User: How can a nanobody cover exposed hydrophobic side chains on helices while also satisfying the charges beside them? My target is Cmr5, a CRISPR type III-B/RAMP module-associated protein from Campylobacterales.

Target: MSKARIEKYIPEAIKVLNASFSDGIIPKAYNGYISSFGASIVQSGLKPTLALFENKNAQTKEDKSYLSKLILKILPNTQGESLLYYVLENQAKEELLKEEIIDIAIALKLSIRTFKLKD

Starting nanobody: EVQLVESGGGVVQPGGSLRLSCAASGFDFSDSTLYWYRQAAGIERELIASIWISGYKKYVDSVKGRFTISRDNSENTMYLQMNSLRAEDTGLYYCAADQITEEIFNDDEYWGQGTLVTVSS

In silico complex, binder last:
């Protein structure tokens, strides 16, 4: 984990959050989803966490797969709609991606604190 | 034990200035993002300023150009310089901190007890 890298992501995280949520107000559930996502990667690994969060059959208050889309938008030089598929297509660098995605999740957690949250 | 202790609040006329301090202990201050919040009577706390480990600062629009956040890592102290104060700035002012580690996923937050700022004639 690099604190300098985490802070480098913060401007892009704020930009993506502003662009992705109208009026700059974020559903409160995403604050918890970021925490669950980060903790799950640390404890259970990157691919199992992405599979869980991109599960289409989940019955949750907000769409967890939208969080992985936000992360994909922050990750430099990426395209597509699925972070899971991006990782599957780039398995040779999976450990570097895991570290980078954890750092982006930390940056998102710090950034979301600067936004208004709604129930 | 984590402690954040605000000071410098008081009564001031409109257009006046105050400087708030937040003395911190019990955590890694230099590796933390730091915040000032305020709370007027009957409403929720509002984030008004933040300062990051790189020195990056962010303000809500209502205080831009009037308030300045700063930090002194050698003294474990954060400051809020408040100029051109207005009646709507009246409230309790809190400092808060987040550590930049994976422990942020545990949702632990560090808060002070608040210092009262009253802007009145």
């Amino acid at each position: 984990m690099s604190k300098a890298r985490i802070e480098k992501y913060i401007p892009e995280a704020i930009k993506v959050l502003n662009a992705s949520f109208s009026d700059g107000i974020i559903p409160k559930a995403y604050n918890g989803y970021i925490s669950s996502f980060g903790a799950s990667i640390v404890q259970s690994g990157l691919k199992p966490t992405l599979a869980l969060f991109e599960n289409k059959n989940a019955q949750t208050k907000e769409d967890k797969s939208y969080l992985s889309k936000l992360i994909l938008k922050i990750l430099p030089n990426t395209q597509g709609e699925s972070l899971l598929y991006y990782v599957l297509e780039n398995q040779a660098k999976e450990e570097l991606l895991k570290e980078e995605i954890i750092d982006i999740a930390i940056a998102l957690k710090l950034s979301i604190r600067t936004f208004k949250l709604k129930d | 034990e984590v402690q954040l202790v605000e000071s410098g609040g008081g009564v001031v006329q409109p257009g006046g200035s105050l400087r708030l301090s937040c003395a911190a202990s019990g955590f890694d201050f230099s590796d933390s993002t730091l915040y000032w919040y305020r709370q007027a009577a009957g409403i929720e706390r509002e984030l008004i300023a933040s300062i990051w480990i790189s020195g990056y600062k962010k303000y809500v629009d209502s205080v831009k150009g009037r308030f300045t956040i700063s930090r002194d890592n050698s003294e474990n102290t954060m400051y809020l310089q408040m100029n051109s104060l207005r009646a709507e700035d009246t409230g309790l002012y809190y400092c808060a901190a987040d550590q930049i580690t994976e422990e942020i996923f545990n949702d632990d937050e560090y808060w002070g007890q608040g210092t009262l700022v009253t802007v009145s004639s």

Expert: Target I10, I106 and L110 offer nonpolar surface, while target E7, K109 and R113 are costly to bury without polar partners. All structures and binding effects here are computed, not measured. Numbering is sequential along each chain, without an antibody scheme. Each variant carries binder substitutions and is compared with the incumbent, the best design so far.

User: What do T33→E, I53→R and F105→Y do?

Expert: T33 in CDR1 grazes target L110, I53 in CDR2 contacts target E7, and F105 in CDR3 rests against target S35, G38, A105 and I106. Predicted affinity falls sharply, and no reliable pose emerges. Added polarity near hydrophobic surface may be responsible, but the substitutions cannot be separated.

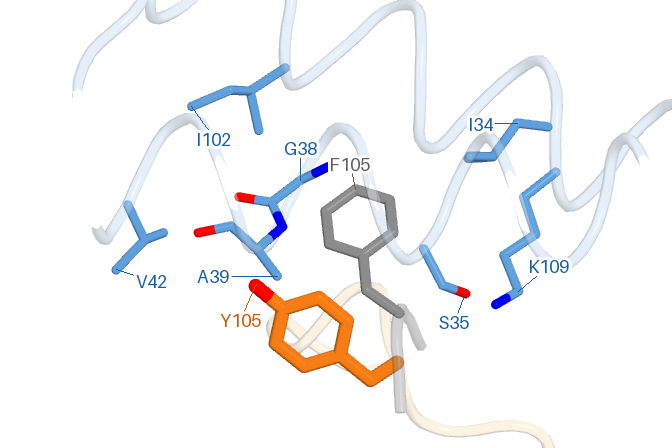
F105→Y near target S35, G38 and I102, with the old side chain gray, the new one orange and target residues blue. Throughout, dashed lines are the polar contacts of just the one model drawn; the text counts only contacts that most of the models share.

User: What about D31→E, T33→Y and I100→Y?

Expert: D31 forms a salt bridge with target K3, T33 borders target L110, and I100 lies against target I6, E7 and L110. This variant scores far below the incumbent and cannot be placed confidently. Two added rings might crowd the interface.

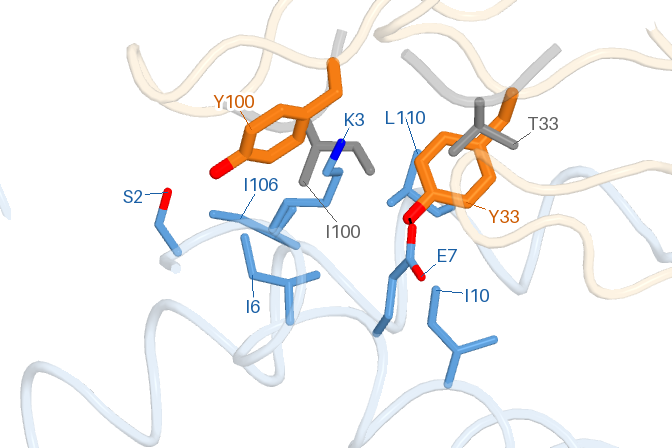
I100→Y and T33→Y near target I6, E7 and L110.

User: And Y35→W, D98→T and E109→Y?

Expert: All three original residues meet target R113: Y35 by packing, D98 through a salt bridge, E109 only marginally. The combination is predicted to be strongly deleterious. With the pose uncertain, one possible cause is the removal of two acids around that arginine.

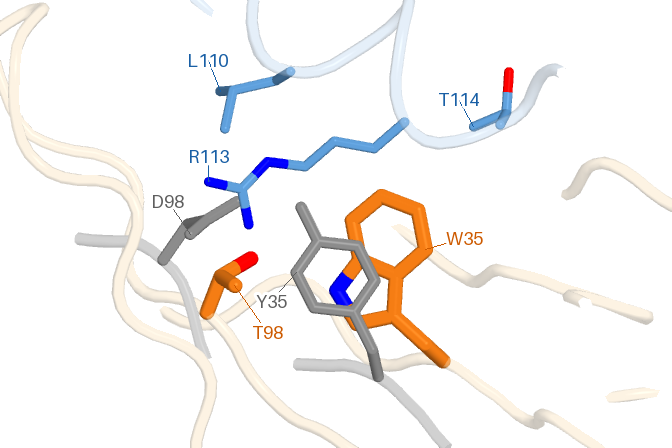
Y35→W and D98→T near target L110, R113 and T114.

User: How do Y35→N, T101→I and F105→L fare?

Expert: Y35 leans on target R113, T101 brushes target M1 and I106, and F105 covers the patch around target G38. This is a much poorer predicted binder, lacking a dependable pose. Losing two aromatic faces could cost packing that smaller side chains cannot replace.

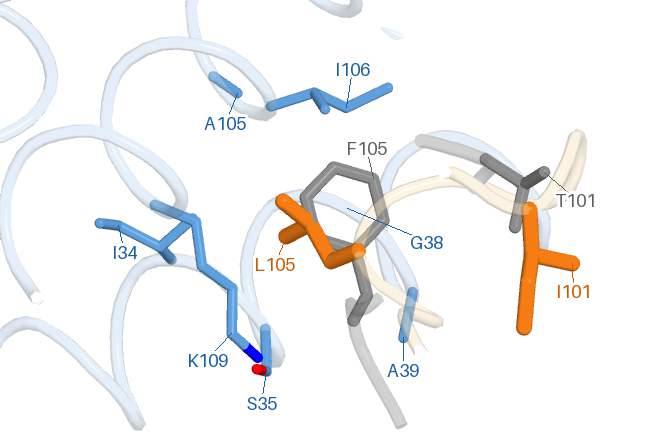
F105→L and T101→I near target G38, A105 and I106.

User: What happens with W52→F, I53→A and K58→R?

Expert: In CDR2, W52 contacts target I10 and L110, I53 meets target E7, and K58 just reaches target I14 and T114. Predicted affinity rises, making this the incumbent. F52 keeps the old contacts and adds target I14 and T114, while A53 retains a backbone hydrogen bond to target E7. R58 lies along target I14 and F115 and hydrogen-bonds to target T114. The smaller ring and the arginine plausibly seat the loop better, although binder Y37 loses its hydrogen bond to target R113.

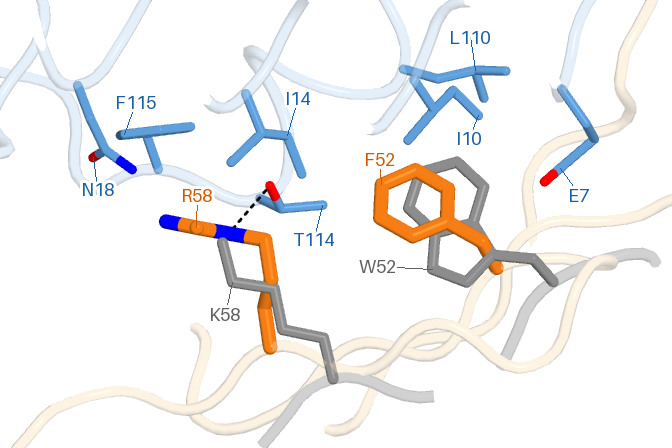
W52→F and K58→R near target I10, I14, T114 and F115.

User: What of D28→T, D98→L and I100→L?

Expert: D28 has no lasting contact, D98 pairs with target R113, and I100 touches target K3, I6, E7 and L110. The set is predicted to be neutral and is not kept. L98 still packs against target R113, and L100 meets target I106 and L110. Nonpolar contact may offset the lost salt bridge.

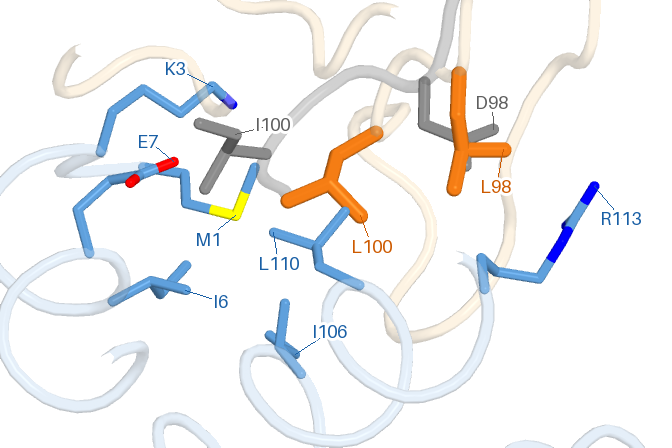
I100→L and D98→L near target I106, L110 and R113.

User: Suppose D98→L comes with T101→G and E109→K?

Expert: Binder D98 and E109 both form salt bridges with target R113, while T101 grazes target I106. The modelled interface deteriorates. L98 makes only faint contact, G101 makes no steady one, and the new lysine puts positive charge beside target R113. Exchanging attraction for repulsion is the likely cost.

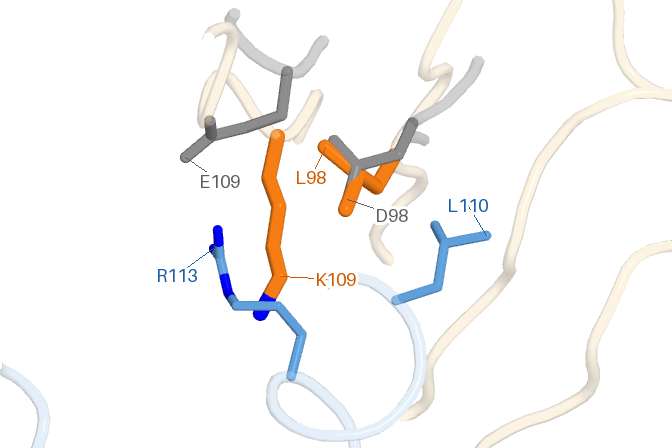
D98→L and E109→K near target L110 and R113.

User: How about D31→Y, T33→V and F52→R?

Expert: D31 touches target K3, T33 skims target L110, and F52 covers target I10, I14, L110 and T114. Predicted affinity falls steeply, leaving no trustworthy pose. Arginine probably suits that largely hydrophobic patch poorly, though the other substitutions may contribute.

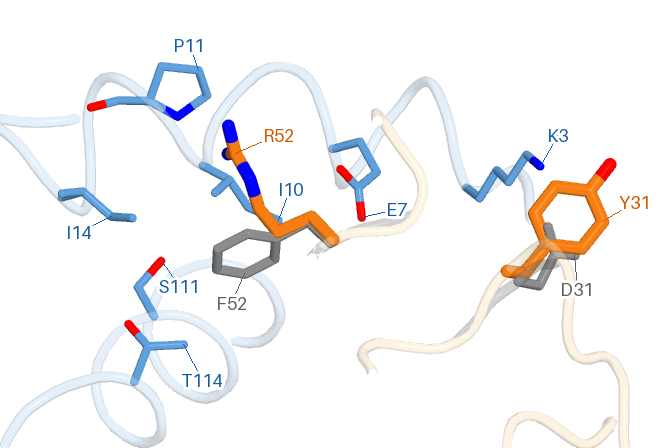
F52→R and D31→Y, laid onto the earlier design's pose, near target K3, I10 and I14.

User: And D98→L with D107→E?

Expert: D98 pairs with target R113, while D107 bridges to target K109 and R113 and hydrogen-bonds to target S35. The pair is predicted to be beneficial and is carried forward. E107 gives up that hydrogen bond but keeps both salt bridges and packs against target K109, while L98 rests on target R113. Glutamate's extra reach may serve these charges well enough to make an acid at binder position 98 unnecessary.

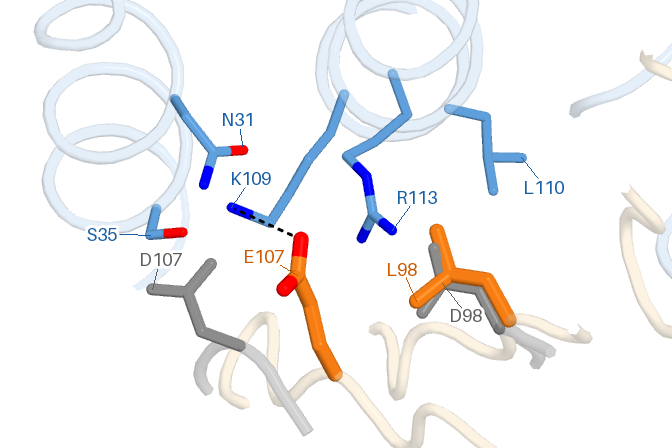
D107→E and D98→L near target S35, K109 and R113.

User: What follows from Y35→R, F52→Y and Y56→I?

Expert: Y35 contacts target R113, F52 sits on target I10, L110, S111 and T114, and Y56 covers target I10, P11 and I14. The variant scores far below the incumbent, with its placement unresolved. Repulsion from target R113, a buried hydroxyl and lost ring packing are all possible causes.

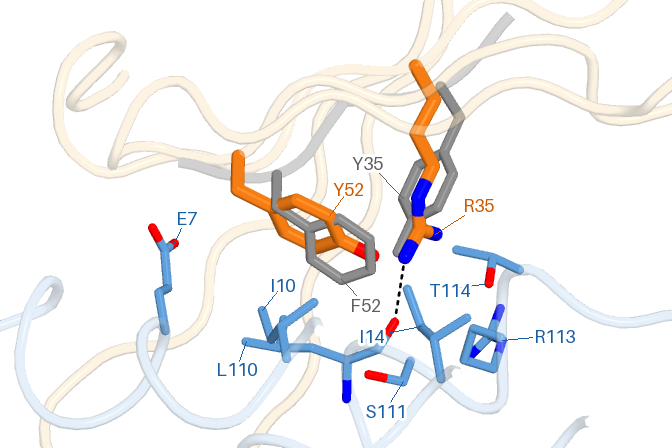
F52→Y and Y35→R near target I10, L110 and R113.

User: What about Y35→L, K57→S and I104→G?

Expert: Y35 leans on target R113, while K57 and I104 have no persistent contact in the incumbent. The modelled interface improves, and this variant takes over. L35 only grazes target R113, G104 brushes target I106, S57 remains uninvolved, and F52 regains target I14. These contacts hardly explain the gain, though glycine might let CDR3 bend more comfortably.

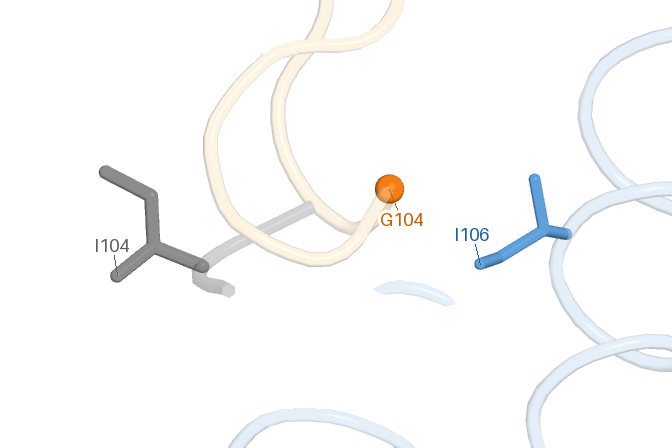
I104→G near target I106, with the old binder laid onto the new pose.

User: How do A53→I, I100→L and E107→D compare?

Expert: A53 lightly touches target E7, I100 contacts target K109 and L110, and E107 lies against target K109 and R113. This is a poorer predicted binder. I53 packs against target E7, and L100 against target M1 and L110. D107 keeps the salt bridge to target R113 but loses the packing, and R58 loses a hydrogen bond to target T114. The shorter acid may matter, though it is not changed alone.

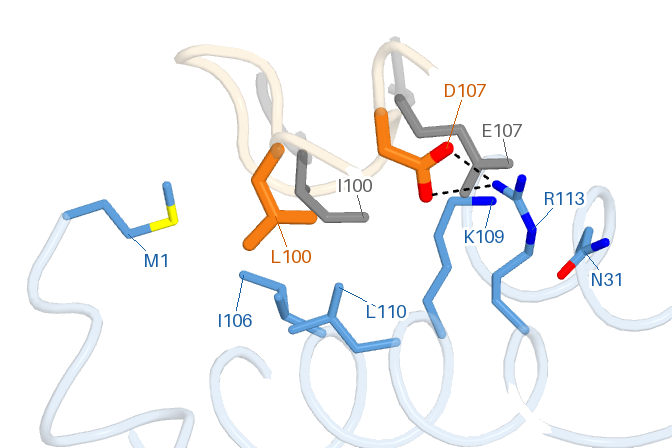
I100→L and E107→D near target M1, K109, L110 and R113.

User: And T33→Y with G104→A?

Expert: T33 just reaches target L110 and T114, and G104 skims target I106. Predicted affinity falls a long way. Yet Y33 hydrogen-bonds to target E7 and packs against it and target L110, while A104 has no steady partner. The contacts do not explain the loss; crowding by tyrosine or reduced loop freedom might.

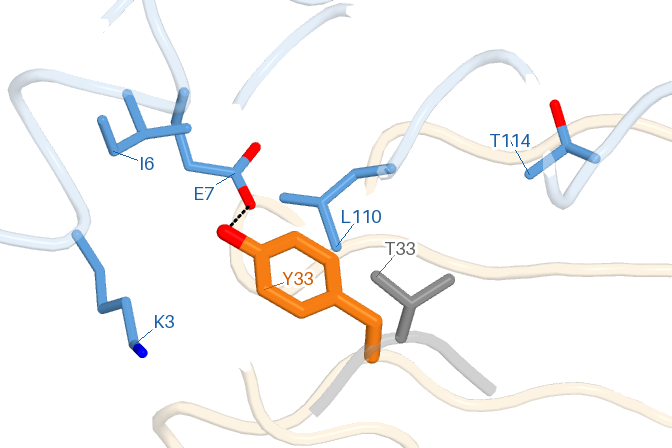
T33→Y near target E7, L110 and T114.

User: What do Y56→F and I100→L change?

Expert: Y56 rests on target P11 and I14, and I100 on target K109 and L110. The variant scores about level with the incumbent, which stays. F56 keeps the same partners, suggesting that the hydroxyl is dispensable. L100 holds target L110 while trading target K109 for M1 and I106.

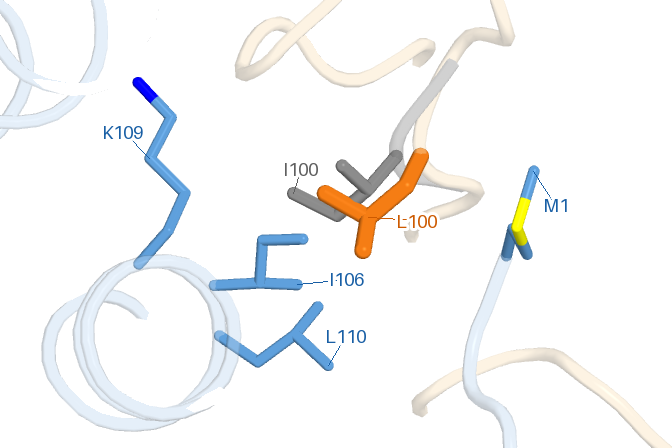
I100→L near target M1, I106, K109 and L110.

User: What of L35→Y, I100→L and E103→G?

Expert: L35 grazes target R113, I100 meets target K109 and L110, and E103 has no stable partner. Predicted affinity is essentially unchanged, so the incumbent remains. Y35 packs against target R113 and T114, L100 keeps only target L110, and G103 brushes target M1 and I106. Binder F52 also loses target I14, so gains and losses may cancel.

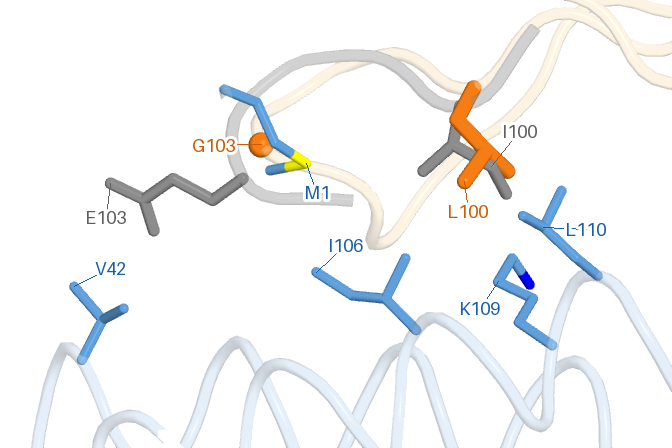
I100→L and E103→G near target M1, I106 and L110.

User: How about D31→T and S54→R?

Expert: D31 now only skims target M1 and K3, while S54 hydrogen-bonds to target E7 through both backbone and side chain. These substitutions are predicted to be neutral and are not retained. T31 packs against target K3. R54 keeps the backbone bond but replaces the side-chain bond with one to the backbone of target A4, perhaps an even exchange.

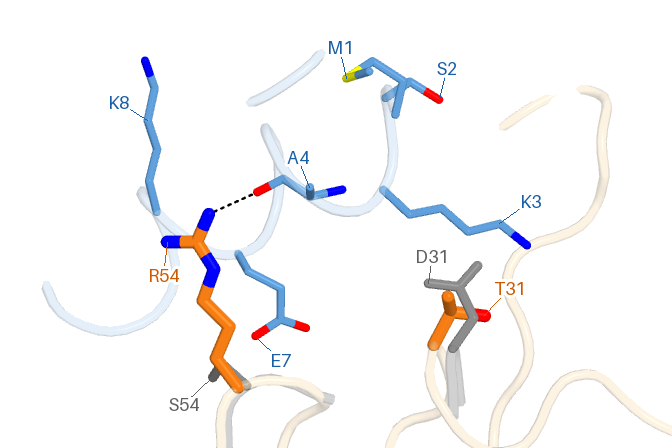
S54→R and D31→T near target K3, A4 and E7.

User: And E103→K with F105→K?

Expert: E103 lacks a steady contact, whereas F105 lies against target S35, G38, I102, A105 and I106. The variant scores below the incumbent. Binder K103 only grazes target G38, V42 and I106, and binder K105 holds none of the ring's contacts. Lost hydrophobic packing probably outweighs a new backbone hydrogen bond from G104 to target K109.

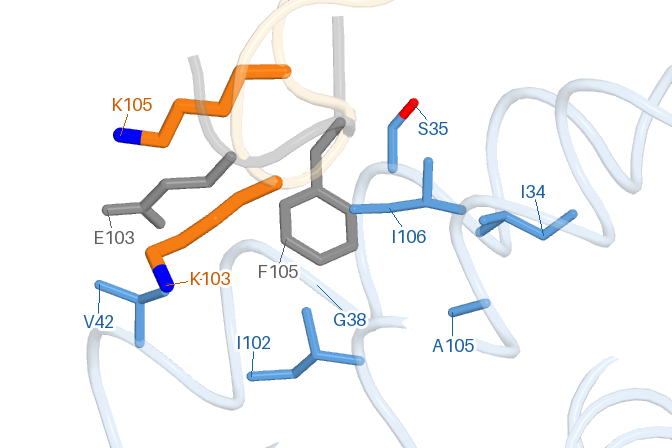
F105→K and E103→K near target S35, G38, I102 and I106.

User: Which design is best overall?

Expert: The incumbent carrying Y35→L, W52→F, I53→A, K57→S, K58→R, D98→L, I104→G and D107→E is a far better predicted binder than the start, with a confidently modelled interface.

Final nanobody: EVQLVESGGGVVQPGGSLRLSCAASGFDFSDSTLLWYRQAAGIERELIASIFASGYSRYVDSVKGRFTISRDNSENTMYLQMNSLRAEDTGLYYCAALQITEEGFNEDEYWGQGTLVTVSS

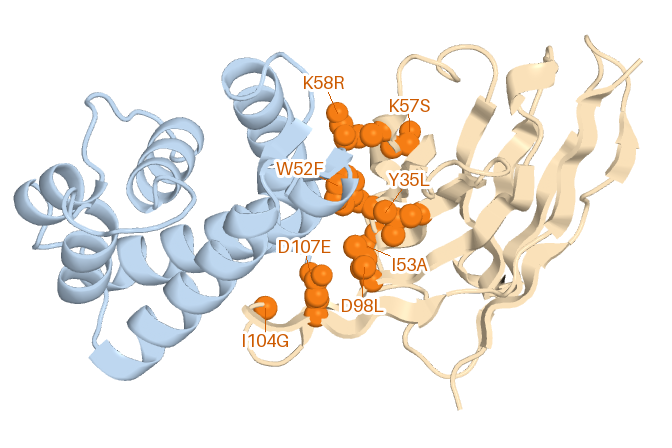
The whole final complex, with the target pale blue, the binder pale orange and side chains that differ from the start as orange spheres.

User: What does this target want from a binder?

Expert: The predictions favor two aromatic anchors: F52 on target I10, I14 and L110, and F105 on the patch around target G38 and I106. In CDR2, they are supported by a ring at 56 over target P11 and I14, R58 at target T114 and F115, and hydrogen bonds from position 54 to target E7. In CDR3, the favored arrangement has isoleucine or leucine at 100 on target L110, glycine at 104, and L98 with the acids E107 and E109 around target R113.

The predictions argue against charged or hydroxyl-bearing replacements for either anchor, leucine at binder 105, and positive charge beside target R113. They also favor keeping binder T33, since every variant replacing it scores far lower. Because the substitutions come in groups, each preference for a single position remains an inference.